The site on this Cas2, a CRISPR-associated endoribonuclease from Desulfurobacteriaceae, mixes oily and charged chemistry. One helical face presents methionine, tyrosine and small alanines among arginines and lysine, with strands and loops alongside. A binder has to cover the nonpolar surface while accommodating the charges. All structures and binding effects described here are computed, and none has been measured.

Target sequence: MSLPKRVKRFVVVYDICMVDNSYSEIRSSAKRRAQIMRILYDYGVRTQLSVFEVELKGKEYFEVSKRLEEVIRKETDRVFIYPLDERSSKSIVRIGQEAEILGDLFI

Starting binder: HSSYSERRIKNLKQIIADLIQMIIELIRFAKKNFGEKEFQKLLKKFIPLFKKYQKKFKNAPDKDKLKIAIEFLFALLDMLIKALEKPEKKQ

Computed backbone of the complex, before any changes:
């Protein structure tokens, strides 16, 4: 996978699923969500329940991408990482609760 | 700019709130699924973990205190998740 050198901002969208409400599923899903938050929280902002907007420089992108892949359960979960070039980053439209505050974090 | 620093602090506080909610939910789940003796053993494990991070928090520069709080909450979350690996009792 090749990523342009200038791309350092990303939207990470994830979906962590339980196959039932059993004890083991509740524990397993909590573990996976906690690990995703641990990986991402210091790189940016949690803008929605399962969405982070992050800055990842150089090797950080590949390290974070690898850690996310290791954490999820591939048959039930997904993680999509959308790269944002400079124009796209400045073009995000934010509507609703705290929209102006969130918009300022990446100026 | 104080505006950028203020927004960064707000984001870290939101992460703290999210982690606390996850911890509360796991404590409720443990209370529902553990016997009373096992649940009390779990709660007793909070004390040394809290003391360890209280010391780190007290000794840290103010700029680092929110991140130390987050480290504590992740450590507590890890402890709760690990405790839930043990055999459960259903009521």
């Amino acid at each position: 996978m090749s990523l342009p050198k200038r791309v350092k901002r990303f939207v990470v969208v994830y979906d962590i699923c339980m196959v039932d409400n059993s004890y083991s599923e509740i524990r397993s899903s909590a573990k996976r969500r906690a690990q995703i938050m641990r990986i991402l929280y210091d790189y940016g902002v949690r803008t929605q329940l399962s969405v982070f907007e992050v800055e990842l420089k150089g090797k950080e992108y590949f390290e974070v991408s690898k850690r996310l892949e290791e954490v999820i359960r591939k048959e039930t979960d997904r993680v999509f990482i959308y790269p944002l070039d400079e124009r796209s980053s400045k073009s995000i439209v934010r509507i609703g609760q705290e929209a102006e505050i969130l918009g300022d974090l990446f100026i | 700019h104080s505006s950028y620093s203020e927004r960064r602090i707000k984001n870290l506080k939101q992460i703290i709130a999210d982690l606390i909610q996850m911890i509360i939910e796991l404590i409720r789940f443990a209370k529902k699924n553990f016997g009373e003796k096992e649940f009390q053993k779990l709660l007793k494990k909070f004390i040394p973990l809290f003391k360890k991070y209280q010391k780190k928090f007290k000794n840290a520069p103010d700029k680092d205190k929110l991140k130390i709080a987050i480290e504590f909450l992740f450590a507590l979350l890890d402890m709760l998740i690990k405790a839930l690996e043990k055999p459960e009792k259903k009521q």

The 91-residue binder meets the target through helices 1 and 3. Each variant is made from the baseline, the best design up to that point, and compared with it. Target residues are labelled as such; all others belong to the binder.

## Variant 1: positions 2, 13 and 18

S2L, K13L and D18E together are predicted to be beneficial. In helix 1, E18 keeps the salt bridge that aspartate made with target R46 and also reaches target M37. Its extra methylene plausibly suits a spot where charge adjoins nonpolar surface. Positions 2 and 13 make no lasting contact before or after, though their contribution cannot be excluded. All three substitutions enter the baseline.

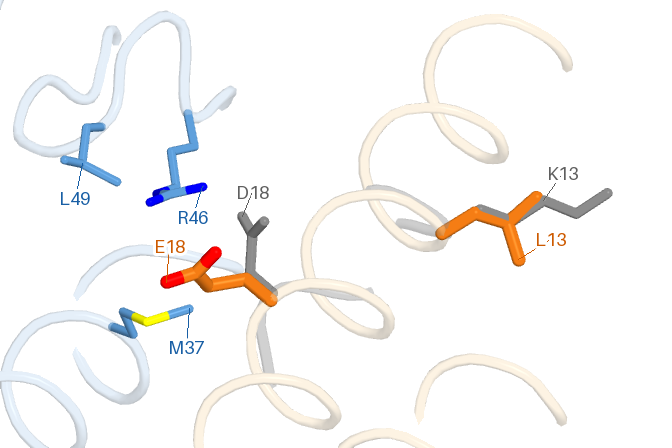
D18E and K13L with target M37, R46 and L49, showing old side chains in gray, new ones in orange and target residues in blue. Only one of the repeated predictions is pictured each time, with dashes for its possible hydrogen bonds; the text goes by what most predictions agree on, which may be fewer bonds.

## Variant 2: positions 11, 74 and 78

With N11D, F74L and D78N, predicted binding is greatly reduced, and the binder cannot be placed reliably. In the baseline, N11 hydrogen-bonds to the backbone of target G44 and R46, F74 lies against target M37, R38 and Y41, and D78 pairs with target R38. The substitutions remove a side-chain hydrogen-bond donor, an aromatic ring and a negative charge, respectively. Any of these losses could be responsible.

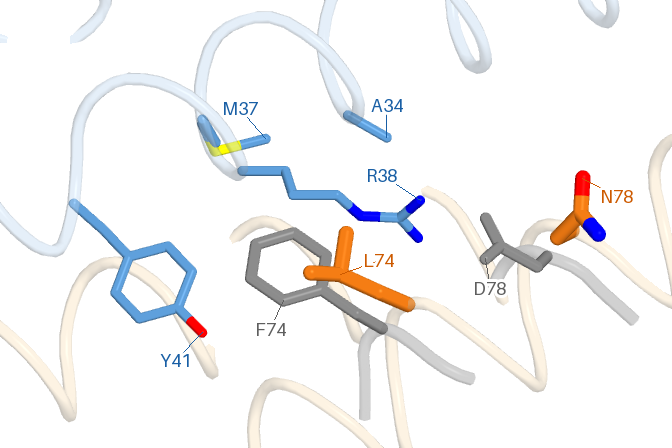
F74L and D78N with target A34, M37, R38 and Y41.

## Variant 3: positions 7, 11 and 82

R7A, N11I and K82W make a much poorer predicted binder. A7 touches target L105 but gives up the salt bridge to target D104. I11 rests against target V45 and L105, yet its side chain cannot replace asparagine's hydrogen bonds to the target backbone. W82 finds no partner, where lysine grazed target R27. Trading polar pairings for nonpolar contact may be the cost, along with I81 losing hold of target R27.

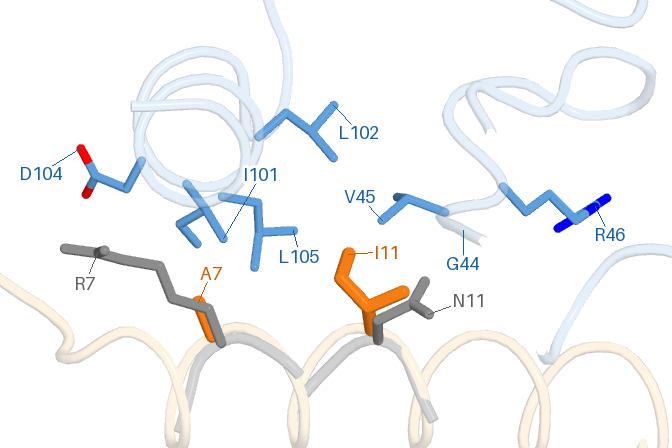
N11I and R7A with target G44, V45, R46, D104 and L105.

## Variant 4: positions 15, 18 and 84

The combination of I15S, E18W and L84T is predicted to be strongly deleterious. No dependable complex emerges, so only the old contacts can guide interpretation. I15 sits among target M37, Y41, R46 and F52, a largely nonpolar pocket that serine would fill poorly. Tryptophan cannot reproduce E18's salt bridge to target R46, and threonine offers less surface than L84 to target Y23 and R27.

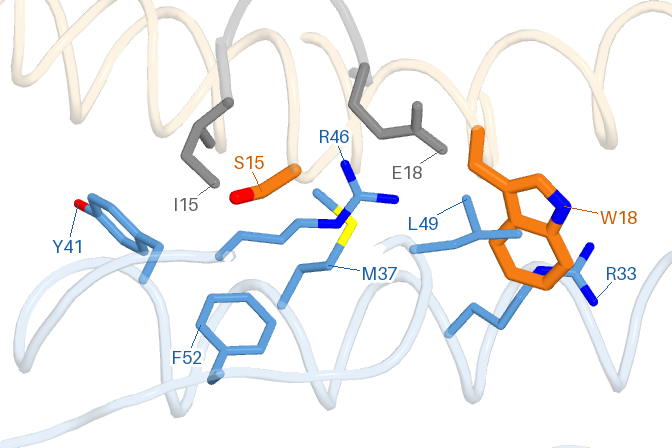
I15S and E18W laid onto the baseline pose, with target R33, M37, Y41, R46 and F52.

## Variant 5: positions 84 and 85

The variant carrying L84F and E85D is far inferior by the score. Near the end of helix 3, F84 still meets target Y23 and R27, and D85 keeps the salt bridge to target R27. However, backbone hydrogen bonds disappear between position 84 and target Y23, and between I81 and target R27. A larger ring and a shorter acid may seat the helix less well, although these modest contact changes hardly explain so large a drop.

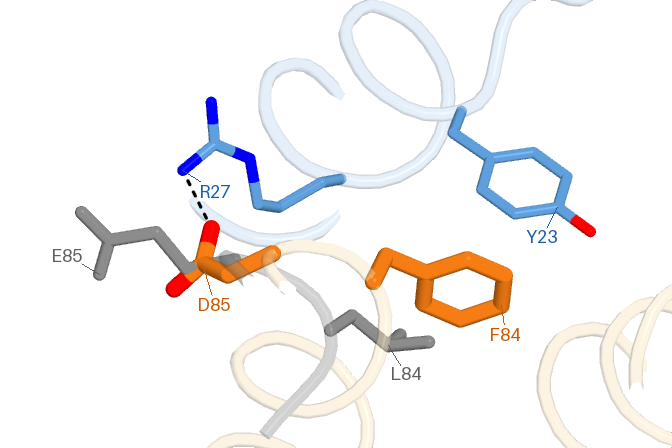
L84F and E85D with target Y23 and R27.

## Variant 6: positions 81 and 84

Predicted binding is sharply reduced by I81Y and L84Y, and the model settles on no trustworthy arrangement. I81 had lain against target R27 and K31, and L84 against target Y23 and R27. Both variants with a ring at position 84 fare badly, suggesting limited room at this end, though neither tests that position alone.

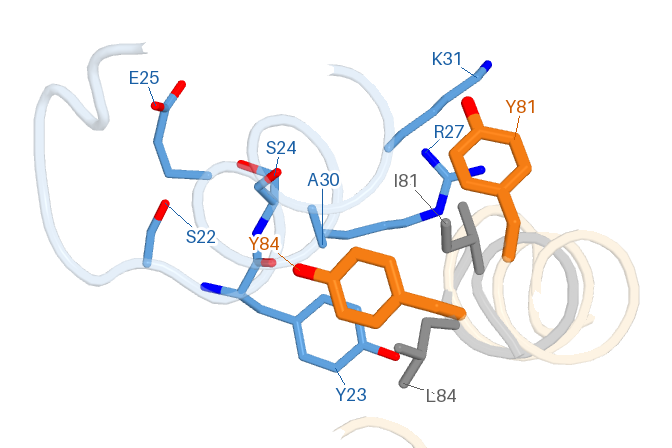
I81Y and L84Y laid onto the baseline pose, with target Y23, R27, A30 and K31.

## Variant 7: positions 7, 67 and 85

R7A, K67H and E85A are jointly predicted to be deleterious. Each removes a salt bridge, to target D104, D42 and R27 respectively. A7 touches target L105, H67 hydrogen-bonds to target D42 and leans on target Y41, and A85 remains against target R27. These replacements apparently do not make up for the lost charge pairs, whose individual worth is unresolved.

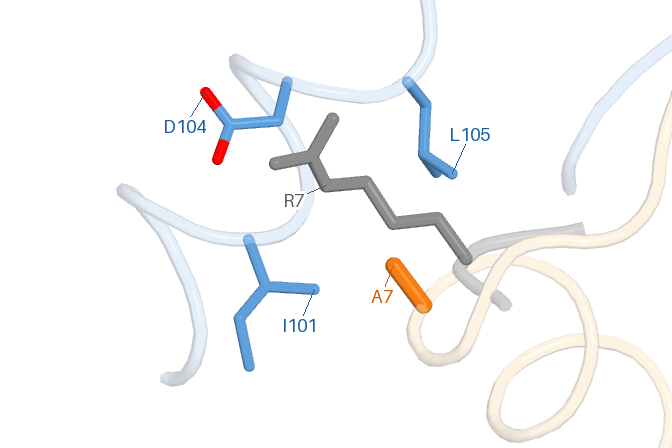
R7A with target I101, D104 and L105.

## Variant 8: positions 11, 14 and 77

N11S, Q14S and L77F yield a better predicted binder. S11 loses asparagine's bond to target G44 but keeps one to the backbone of target R46. S14 exchanges glutamine's hydrogen bond with target E98 for bonds to target R46. On helix 3, where leucine only brushed target A34, F77 spreads across target A30, K31 and A34.

Small polar residues may let helix 1 approach the target strand, while the ring fills the space over the alanines. The binder also shifts, bringing Y4 against target V45 and R7 near the like-charged target R94, so no single substitution can claim the gain. All three are carried forward.

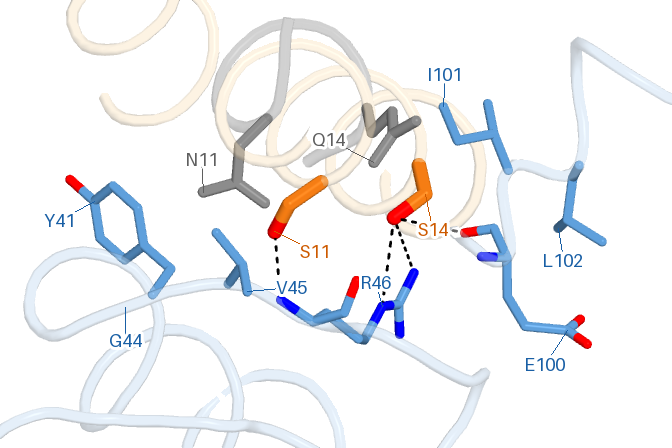
N11S and Q14S with target G44, V45, R46 and I101.

## Variant 9: positions 8, 26 and 33

Introducing R8K, L26Q and N33L gives a far poorer predicted binder, with no reliable placement on the target. L26 and N33 make little or no contact in this baseline. R8, in contrast, forms a salt bridge with target D42 and hydrogen-bonds to the backbone of target Y41 and G44. Lysine keeps the charge but lacks arginine's broad array of donors, making R8K the likeliest cause.

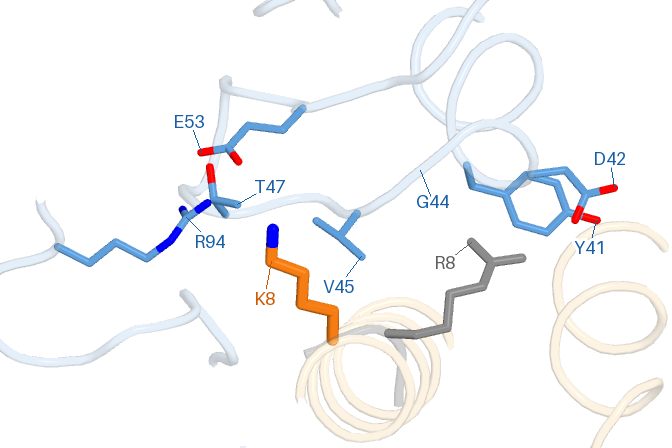
R8K laid onto the baseline pose, with target Y41, D42, G44 and V45.

## Variant 10: positions 8, 26 and 85

R8L, L26V and E85R are predicted to be highly deleterious, and the complex is too uncertain to interpret. Leucine can make none of R8's side-chain polar bonds. E85, now paired with target K31 and lying against target R27, becomes a positive charge beside those basic residues. Either change could do the damage, while L26V alters only a marginal contact.

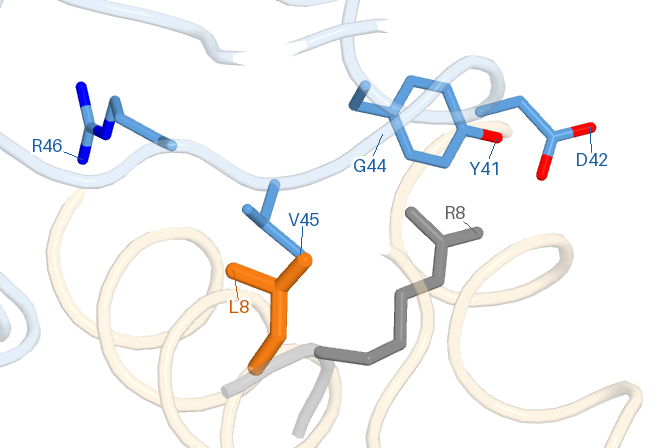
R8L laid onto the baseline pose, with target Y41, D42, G44 and V45.

## Variant 11: positions 8, 22 and 71

With R8Y, M22F and E71F, the design is inferior by the score. Y8 covers target G44 and V45 but loses the salt bridge and backbone hydrogen bonds. F22 extends methionine's contact with target A30 to target R33 and A34, while position 71 remains at the fringe of target Y41. The added aromatic contact seems insufficient to offset the loss of R8.

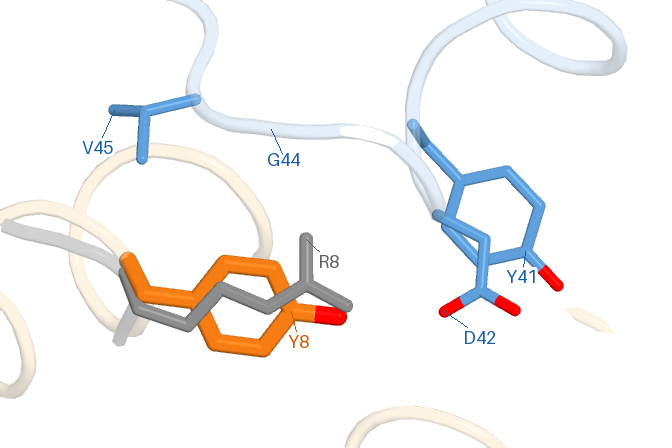
R8Y with target Y41, D42, G44 and V45.

## Variant 12: positions 7, 71 and 77

For R7D, E71Q and F77Y, predicted binding is greatly reduced. D7 removes the positive charge near target R94 and touches target L105, and Q71 changes little. Y77 keeps the ring's contacts and adds hydrogen bonds to the backbone of target A30 and K31. Yet the binder shifts, and R8 loses its bond to target Y41. Accommodating the hydroxyl might displace the binder, but the charge reversal could also be responsible.

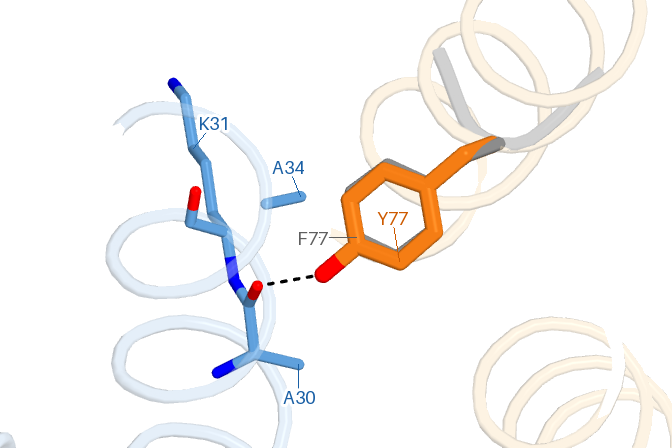
F77Y with target A30, K31 and A34.

## Variant 13: positions 29 and 33

Predicted binding is improved by F29I and N33L. Toward the end of helix 1, I29 retains phenylalanine's contact with target Y23 and adds target I26. L33 meets target Y23, where asparagine had no stable partner. K32 also joins that tyrosine, and L26 settles against target R27. Aliphatic side chains seem to fit well around this exposed hydrophobic patch. Both substitutions join the baseline, and N33L's presence here further implicates R8K in variant 9.

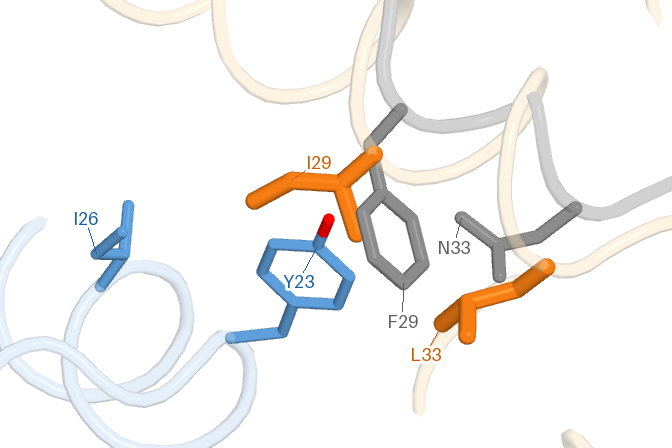
F29I and N33L with target Y23 and I26.

## Variant 14: positions 13 and 26

The L13Y and L26T variant is a poorer predicted binder. Position 13 stays clear of the target, and the shorter T26 loses leucine's contact with target R27. Elsewhere, E71 takes over from D78 as the salt-bridge partner of target R38. Reduced reach at position 26 is one possible explanation, though an indirect effect of Y13 remains open.

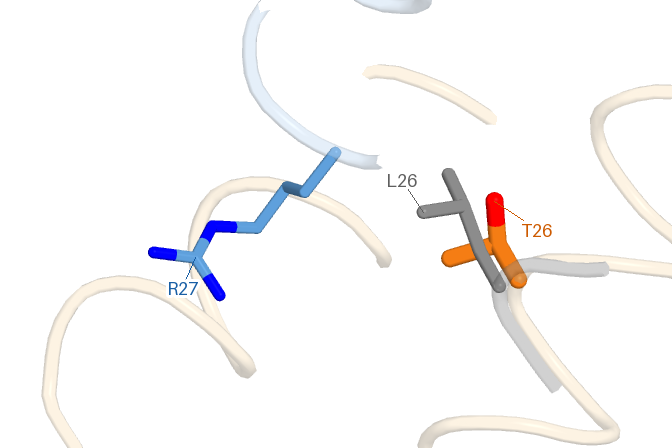
L26T with target R27.

## Variant 15: positions 12, 26 and 90

L12Y, L26Q and K90R are predicted to be neutral as a group. Y12 keeps leucine's contact with target Y41 and adds a hydrogen bond to target D42, while R8 loses its bond to the backbone of target Y41. These changes may cancel. Q26 still reaches target R27, and position 90, in the terminal loop, stays off the interface. The baseline is retained.

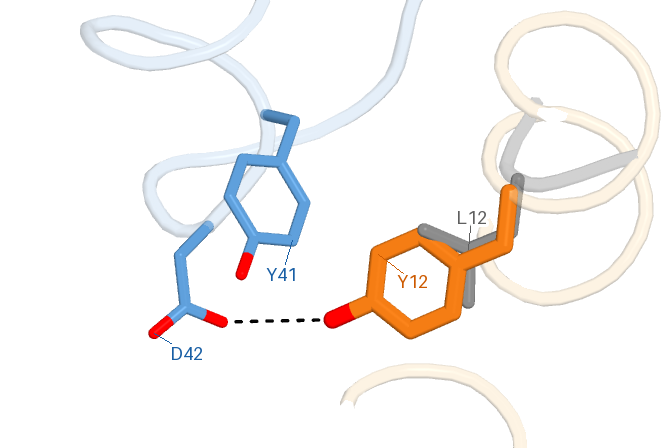
L12Y with target Y41 and D42.

## Variant 16: positions 26 and 90

With just L26Q and K90R, predicted binding is essentially unchanged. Q26 lies against target R27 as leucine did, suggesting that length matters more than polarity here, and R90 has no partner. The D78 salt bridge to target R38 disappears without evident penalty. Comparison with variant 15 indicates that L12Y adds little. Neither substitution is kept.

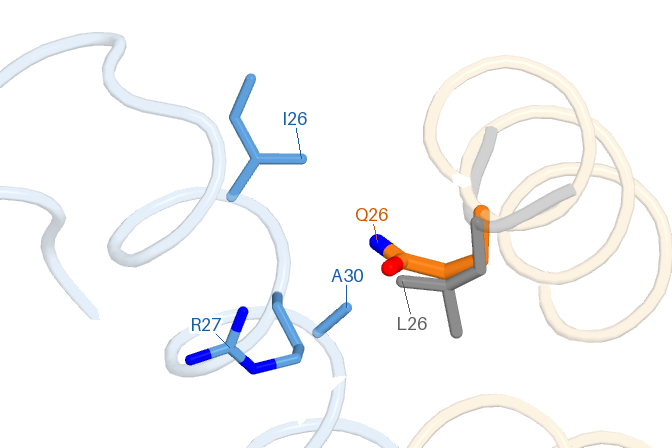
L26Q with target I26, R27 and A30.

## Variant 17: positions 10 and 62

The effect of K10A and D62E is predicted to be neutral. Lysine only skimmed target E100, and alanine instead touches target L102. Position 62, in helix 3, remains an acid away from the target. Neither appears to carry much of the interface, and the baseline stands.

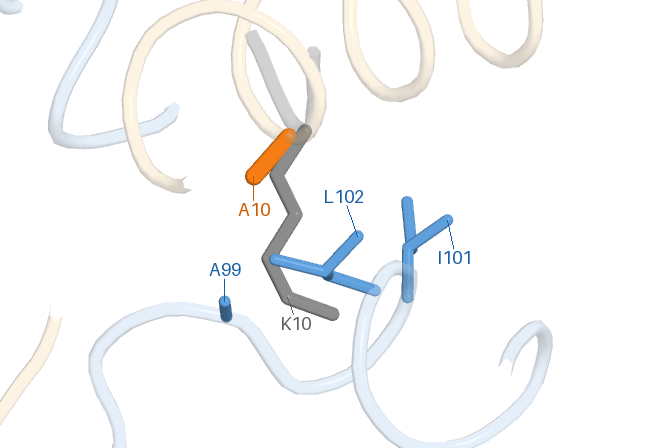
K10A with target A99, I101 and L102.

## Variant 18: positions 26 and 52

Pairing L26Q with K52E is predicted to be deleterious. Q26 now only grazes target R27, and D78 loses its salt bridge to target R38, as it did in neutral variant 16. Since L26Q was tolerated there, suspicion falls on K52E. This helix 2 position has no target contact in either form, so any effect through overall charge or the binder's fold is conjecture.

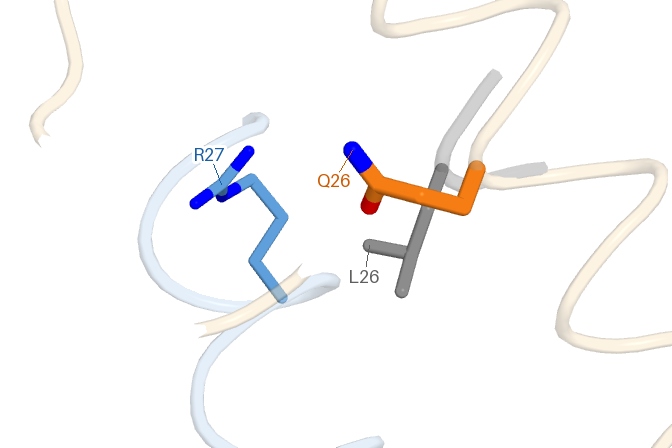
L26Q with target R27.

## Variant 19: positions 12, 71 and 75

L12Y, E71D and A75D leave predicted binding about the same. Y12 again hydrogen-bonds to target D42, D71 bonds to target Y41, and D75 forms a new salt bridge with target R38. Meanwhile, R8 swaps its backbone partner from target Y41 to D42, and K32 leaves target Y23. The new polar bonds may do little more than replace interactions with water. The substitutions are not adopted.

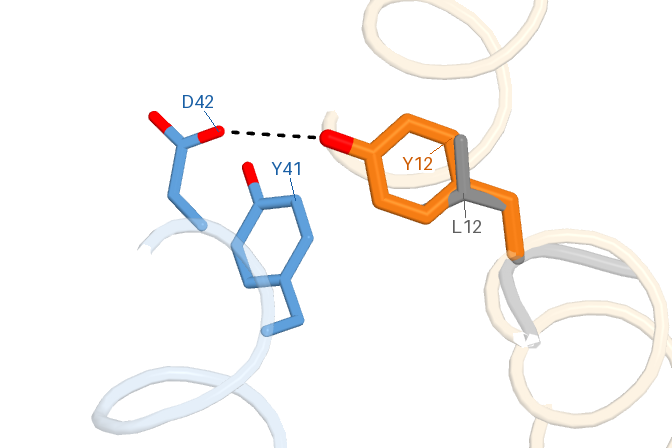
L12Y with target Y41 and D42.

## What the target wants

The best design is variant 13, which accumulates S2L, N11S, K13L, Q14S, D18E, F29I, N33L and L77F. It is a far better predicted binder than the start, with a confidently modelled interface.

Final binder: HLSYSERRIKSLLSIIAELIQMIIELIRIAKKLFGEKEFQKLLKKFIPLFKKYQKKFKNAPDKDKLKIAIEFLFALFDMLIKALEKPEKKQ

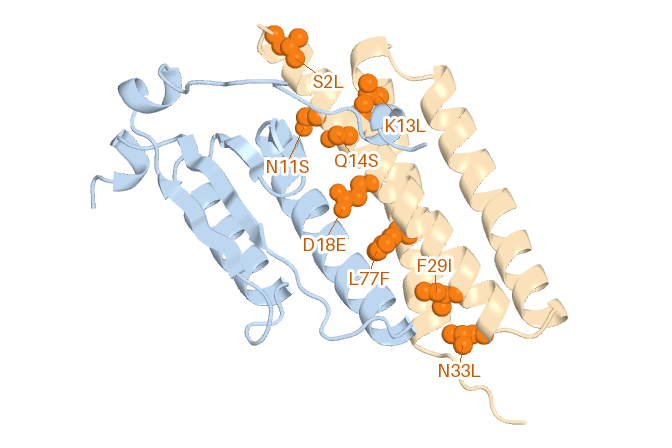
The final complex, with the target in pale blue, the binder in pale orange and side chains that differ from the start as orange spheres.

The predictions favor a nonpolar center flanked by specific polar contacts, with the caution that substitutions were tested in groups. I15, L19 and F74 cover target M37, while L12, I15, I70 and F74 surround target Y41. M22 and the phenylalanine at 77 fill the space over target A30 and A34. Aliphatic residues suit positions 29 and 33 beside target Y23, and positions 81 and 84 beside target R27.

Among polar positions, the predictions favor arginine at 8 for target D42 and the neighboring backbone, serines at 11 and 14 for target R46, and glutamate at 18 for target R33 and R46. K67 and E85 supply complementary charges to target D42 and K31. D78 pairs with target R38, though that bridge can lapse without a predicted cost.

The changes to avoid are those seen in poorer predicted binders: replacing R8, shrinking I15 or F74, putting rings at 81 or 84, adding a hydroxyl to F77, and changing the charge at 52 or 85. Positions 10, 62 and 90 tolerate the substitutions tried, and extra polar bonds from 12, 71 and 75 bring no predicted gain.